User: The target is 4-hydroxybenzoyl-CoA thioesterase from Pseudomonadota.

Target sequence: MSHFAMQQKVLFQHCDPAGIVFYPRYFEMINAVVEQWFEESLNESFAAIIVAGDGVPTRRIDTDFPRPSRLGETLTFTLDVARLGRSSLDLRIAATCGGEARLNAELTLVRIARADGRPKPWPDAIVDVIESLPASPLGSSLSSSFNKEPSHGKG

Starting nanobody: QVQLVESGGGSVQAGGSLRLSCAASGRTSGIRATAWFRQAPGKERENVAVIYRRSGRTYYAESVKGRFTISRDNAKNTVYLQMNSLKPEDTAVYYCAAIDGELVFDVREENFDYWGQGTQVTVSS

Here is the predicted structure of the unmutated complex.
């Protein structure tokens, strides 16, 4: 399954007067998922990225809303990595409530140097972590198997 | 500029074993992942197993998990598929494929950059 999941409760602040999530508030919830994932899974918080003089703006987001979410519901967000380019990162984020699909999003982030706004490569440490995440490959029913490969080369 | 060549296909009785090889040549340093796909007559091509080059992580289709093992020999630039306990439903053309340049986790066939010619595996009752 997904290597990262996060629950978020639908609060009054997320809703229109009928108690239904107002769609821009989902983007705040999606950003919280991405930020937490960077900190917990990649070990590079947004604060650390800013201190380093970099940024990770969202270049594109494509979102589908299959069913409404209501005040008081708890949404389970999952995040999966679809693609890691030299400077870009494609993510898939889904939200469910009781197993029912509520949101599906595909995002592209780009790592930039803030001084000139130009793309810069992901650090090797981030590439290594993403390659090691225990997520199943997308777009198939493949699952992980035996991790007992005898590969003890000294590096 | 990567060439993939499969070998090791053939005919075997049910319960038997075969080992497929996928030899890569050319500019292989950019390969991020290698996979085996198969296509039975009248069926869509399906991903059977994937190995990620840097991490060494492996993934399998549920239909082959526990029976097939994907592995690699970096010195020979070769990826293997050991197929044990073969069944008639494993009969297919097996293809080796590789992802180059970018690390891609969406392993549908359209995301693979290089393909071998395929090797026939036939499992008789």
């Amino acid at each position: 399954m997904s290597h990262f999941a996060m629950q978020q409760k639908v609060l009054f602040q997320h809703c229109d007067p009928a108690g239904i999530v107002f769609y821009p508030r989902y983007f705040e919830m999606i950003n919280a998922v991405v930020e937490q994932w960077f900190e917990e899974s990649l070990n590079e918080s947004f604060a650390a990225i800013i201190v380093a003089g970099d940024g990770v703006p969202t270049r594109r987001i494509d979102t589908d809303f299959p069913r409404p979410s209501r005040l008081g519901e708890t949404l389970t967000f999952t995040l999966d990595v679809a693609r890691l380019g030299r400077s870009s990162l494609d993510l898939r984020i889904a939200a469910t409530c009781g197993g029912e699909a509520r949101l599906n999003a595909e995002l592209t982030l780009v790592r930039i140097a803030r001084a000139d706004g130009r793309p810069k490569p992901w650090p090797d440490a981030i590439v290594d972590v993403i390659e090691s995440l225990p997520a199943s490959p997308l777009g198939s029913s493949l699952s992980s198997s035996f991790n007992k490969e005898p590969s003890h080369g000294k590096g | 500029q990567v060439q993939l060549v499969e070998s090791g296909g053939g005919s075997v009785q049910a319960g038997g074993s075969l080992r497929l090889s996928c030899a890569a040549s050319g500019r292989t340093s950019g390969i991020r992942a290698t996979a085996w796909f198969r296509q039975a007559p009248g069926k869509e091509r399906e991903n059977v197993a994937v190995i990620y080059r840097r991490s060494g992580r492996t993934y399998y289709a549920e239909s082959v998990k526990g029976r097939f093992t994907i592995s690699r020999d970096n010195a020979k630039n070769t990826v293997y598929l050991q197929m044990n306990s073969l069944k008639p439903e494993d009969t297919a053309v097996y293809y080796c494929a590789a992802i180059d340049g970018e690390l891609v986790f969406d392993v549908r066939e359209e995301n693979f950059d290089y393909w071998g010619q395929g090797t026939q595996v036939t499992v008789s009752s």

Every structure and binding effect discussed here is a computational prediction, not a measurement.

Numbering sequentially along each chain, how does V104Y in the binder's CDR3 fare?

Reply: It comes out far behind the starting design in the prediction. V104 rests against the target's strand residue R83, and with tyrosine the binder has no reliable placement. The ring may be too bulky there.

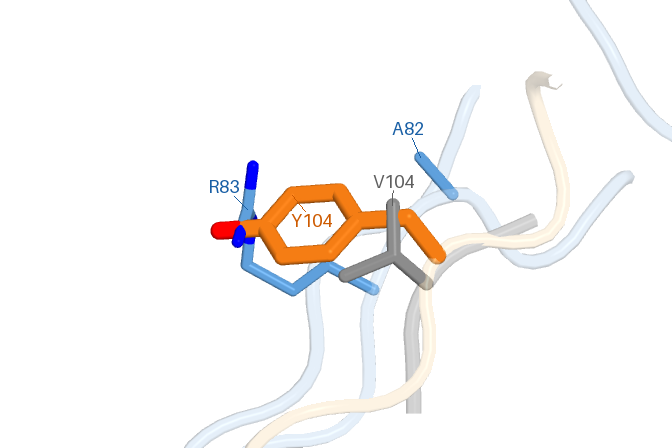
V104Y beside target A82 and R83, with the old side chain gray, the new one orange and target residues blue. These views use one predicted model apiece and draw its polar contacts as dashes; the text goes by what most predictions agree on, which may be fewer bonds.

User: What about D106G, in the same loop?

Reply: This candidate also falls far behind. D106 forms a salt bridge with target R92, and no dependable pose emerges with glycine. Losing the charge, or loosening the loop, could be responsible.

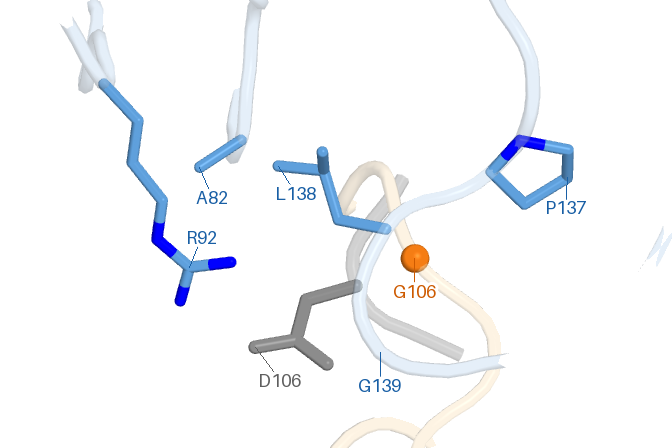
D106G with target A82, R92 and L138.

User: And R108L, further along CDR3?

Reply: The prediction puts it far behind. R108 lies against target G139, close to the like charge of target R92. Leucine would remove that repulsion, yet the binder's position becomes uncertain, so the contacts do not readily explain the result.

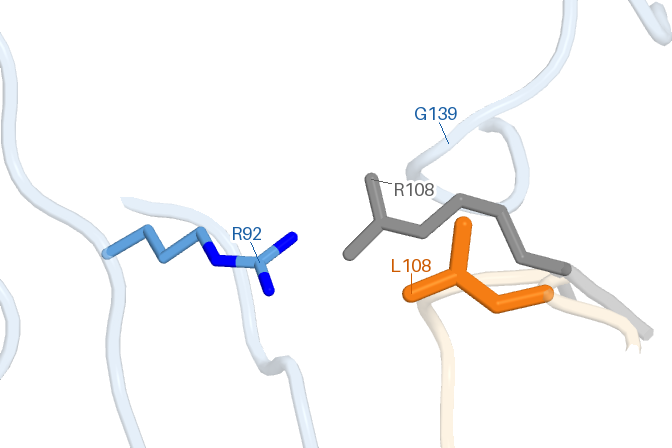
R108L with target R92 and G139.

User: How does F105Y in CDR3 do?

Reply: It lands far behind. F105 nestles against target V81, A82 and I130, while its backbone pairs with those of target A82 and L138. The tyrosine candidate cannot be placed reliably, perhaps because this nonpolar patch accommodates a hydroxyl poorly.

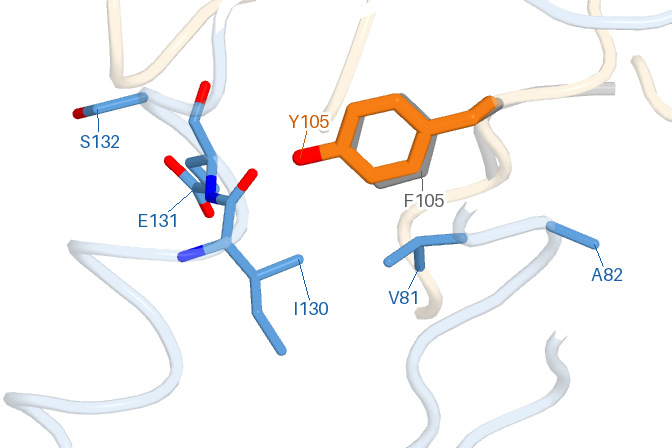
F105Y with target V81, A82 and I130.

User: Back at binder position 106, what does D106R do?

Reply: It comes out far behind, leaving the start as the best design so far. A positive side chain replaces the acid that pairs with target R92, and no clear pose results. Glycine and arginine both remove that salt bridge, suggesting that the starting pose depends on it.

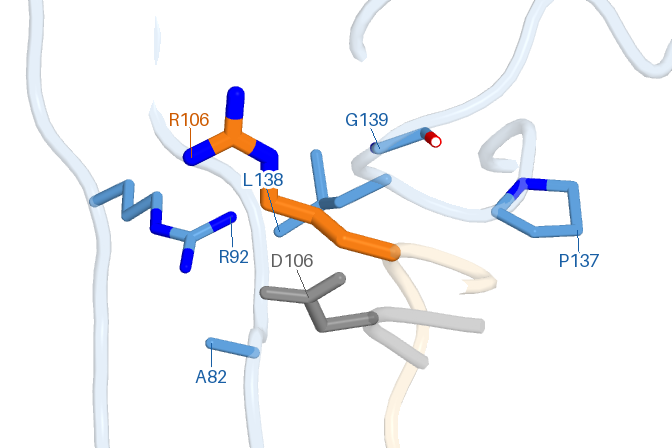
D106R with target A82, R92 and L138.

User: What happens with Y52R, in CDR2?

Reply: It comes out far ahead in the prediction and becomes the best design so far. Y52 only grazes target P137, whereas R52 hydrogen-bonds to the backbone of target E131 and L133, where a helix gives way to a loop. Carbonyls left exposed at a helix end plausibly suit arginine's long, positive side chain.

The pose also shifts. Binder S55 gains a hydrogen bond to the target's E131 backbone, and binder R57 and Y59 settle against target P134 and A135, respectively. Binder V50 and Y59 leave target L142, and Y59 also leaves target S136.

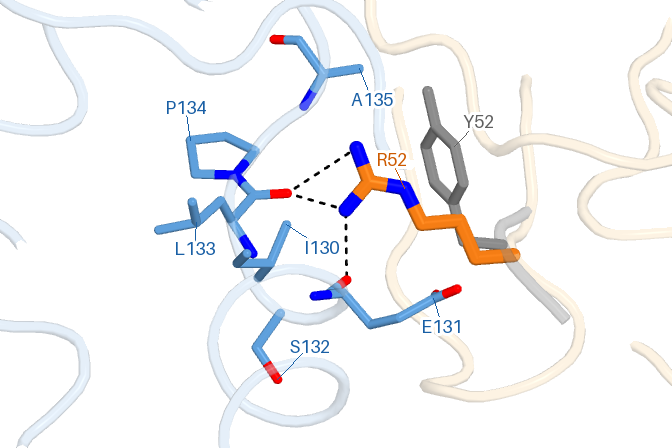
Y52R with target E131, S132, L133 and P134.

User: With R52 carried forward, how does G101R in CDR3 compare?

Reply: It comes out about level and is not kept. G101 has no consistent target contact, and arginine only brings a like charge near target K148, apparently at little cost.

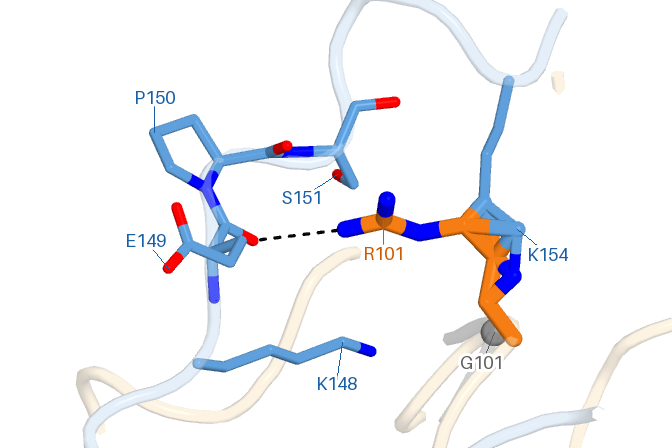
G101R with target K148, E149 and K154.

User: What about R52F in CDR2?

Reply: That candidate drops far behind the best design so far. Phenylalanine cannot make arginine's hydrogen bonds to the backbone of target E131 and L133, and the binder finds no convincing pose. As with the original tyrosine, an aromatic ring seems a poor substitute.

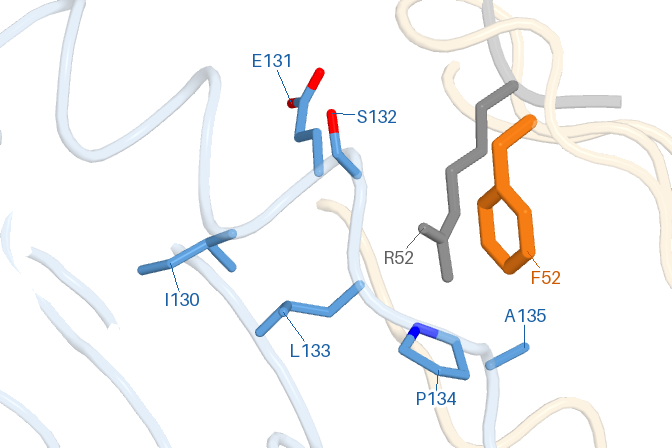
R52F with target E131, S132 and L133.

User: And R52T?

Reply: It too is far behind, so R52 stays. No trustworthy pose appears. Threonine is polar but probably too short to reach the target backbone at E131 and L133. Together, the residues tried here suggest a need for both reach and arginine's charged hydrogen-bond donors.

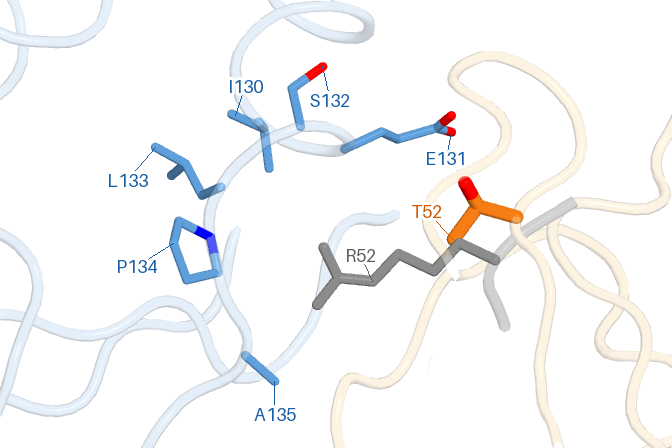
R52T with target E131, S132 and L133.

User: How does R57T, also in CDR2, turn out?

Reply: It comes out ahead and joins Y52R in the best design so far. R57 hydrogen-bonds to the backbone of target S132 and lies along S132, L133 and P134. T57 bonds to the target's E131 backbone instead. A compact polar residue may fit this helix end better beside the binder's R52.

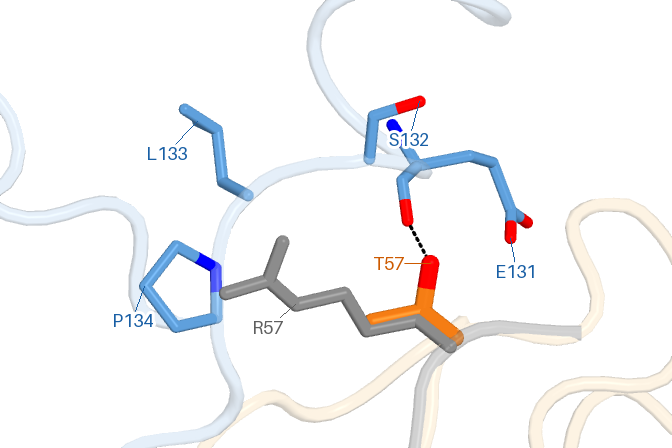
R57T with target E131, S132, L133 and P134.

User: On that design, what does the CDR3 mutation E102D do?

Reply: The prediction places it ahead, and it is carried forward. E102 sits against target R83 and G85 and forms a salt bridge with R83. D102 loses the bridge but lies against target R83, L84 and G85. The shorter side chain may fit the strand more closely, though the contacts do not fully explain the gain.

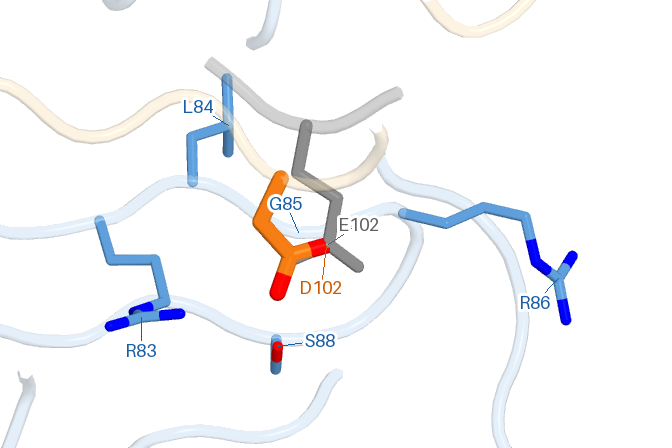
E102D with target R83, L84 and G85.

User: What about F105R in CDR3?

Reply: It falls far behind the best design so far. In that design, F105 contacts target H3, V81, A82, I130 and L133, with backbone hydrogen bonds to target A82 and S136. Arginine keeps those bonds and adds others to the backbone of target V81 and P134, but its packing shrinks to V81 and L133. New contacts from binder S55 and L103 do not make up the difference. This largely hydrophobic pocket appears to prefer a ring to a charge.

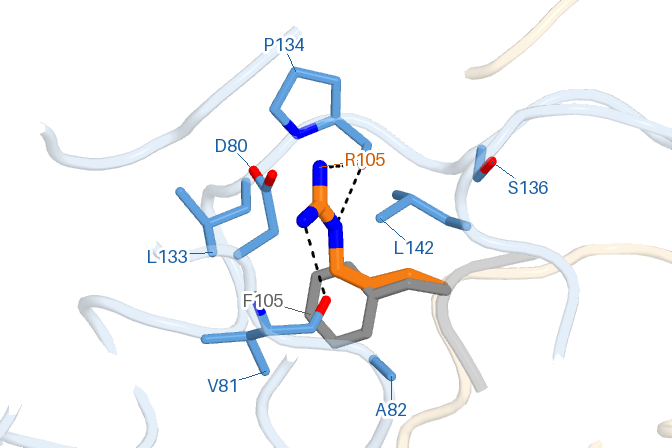
F105R with target V81, A82, L133, P134 and S136.

User: How does R54N in CDR2 fare?

Reply: It comes out behind, so R54 remains. Arginine forms salt bridges with D124 and D128 on the target helix and leans on its V127 and E131. Asparagine merely brushes E131, and presumably lacks the length and charge this acidic face favors.

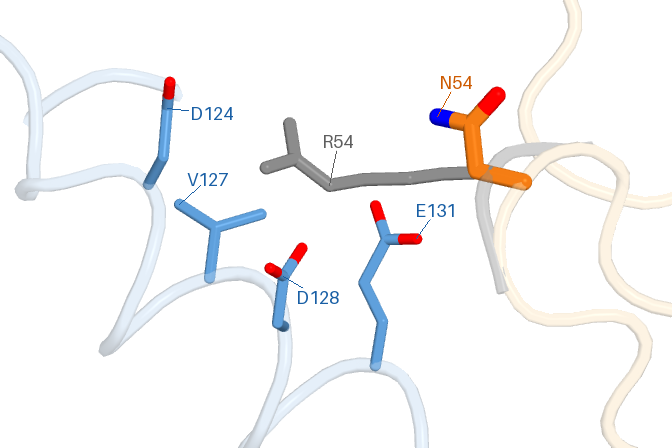
R54N with target D124, V127, D128 and E131.

User: And F105V in CDR3?

Reply: This candidate ends up far behind. Valine retains the backbone bonds to target A82 and S136 and the packing against V81 and A82, but misses H3, I130 and L133. Elsewhere, some packing is rearranged, and binder R54 loses its contacts with target D124 and V127. Being hydrophobic seems insufficient without the size to fill the pocket.

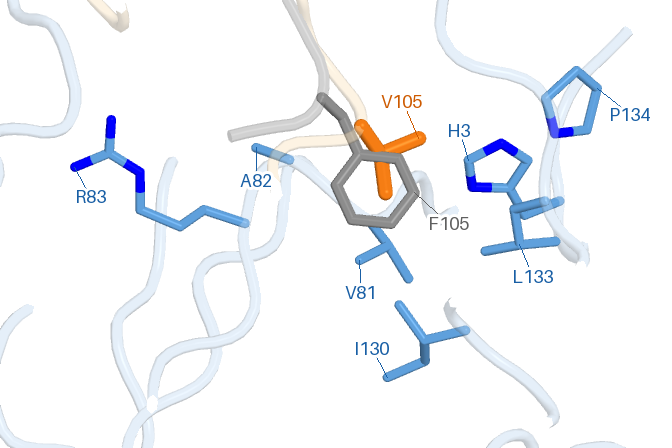
F105V with target H3, V81, A82, I130 and L133.

User: What does N111G in CDR3 change?

Reply: It is roughly level in the prediction and is not adopted. N111 only skims target N147 and K148, and glycine keeps a faint contact with K148. Binder D102 gains a backbone hydrogen bond to that lysine, with no evident benefit.

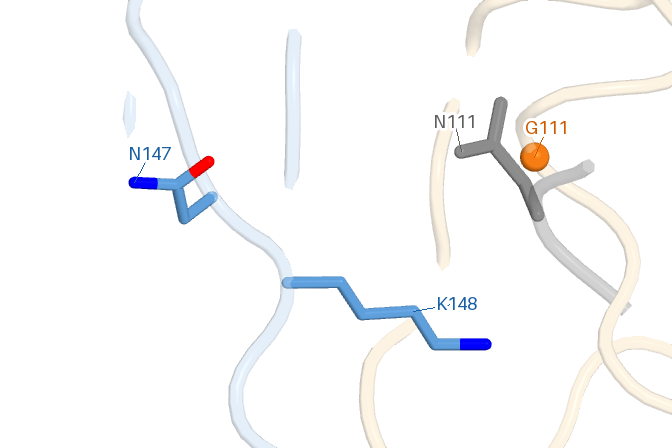
N111G with target N147 and K148.

User: Which design is best overall?

Reply: The one carrying Y52R, R57T and E102D, which comes out far ahead of the start and has a confidently predicted interface.

Its sequence: QVQLVESGGGSVQAGGSLRLSCAASGRTSGIRATAWFRQAPGKERENVAVIRRRSGTTYYAESVKGRFTISRDNAKNTVYLQMNSLKPEDTAVYYCAAIDGDLVFDVREENFDYWGQGTQVTVSS

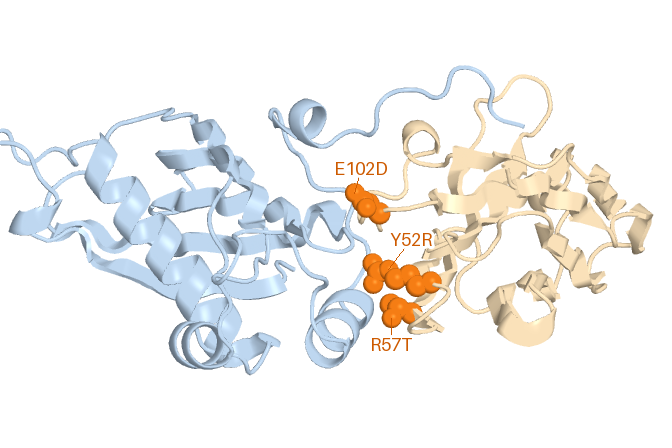
The final complex, with the target pale blue, the binder pale orange and the side chains from Y52R, R57T and E102D as orange spheres.

User: What does this target want from a binder?

Reply: The predictions favor a CDR2 that engages the target's acidic helix and its end. That means arginine at binder position 52 for the backbone of target E131 and L133, arginine at 54 for target D124 and D128, and a small hydrogen-bonding threonine at 57.

In CDR3, they favor backbone pairing of binder L103 and F105 with target L84 and A82, phenylalanine at 105 to fill the hydrophobic pocket, and aspartate over glutamate at 102. Binder positions 101 and 111 seem indifferent to the mutations tried.

They disfavor aromatic or short residues at 52, a short neutral one at 54, and a hydroxyl, a positive charge or a smaller side chain at 105. V104Y, D106G, D106R and R108L also look worth avoiding, although that evidence, like the evidence on F105Y, comes only from the starting design, before the pose shifts.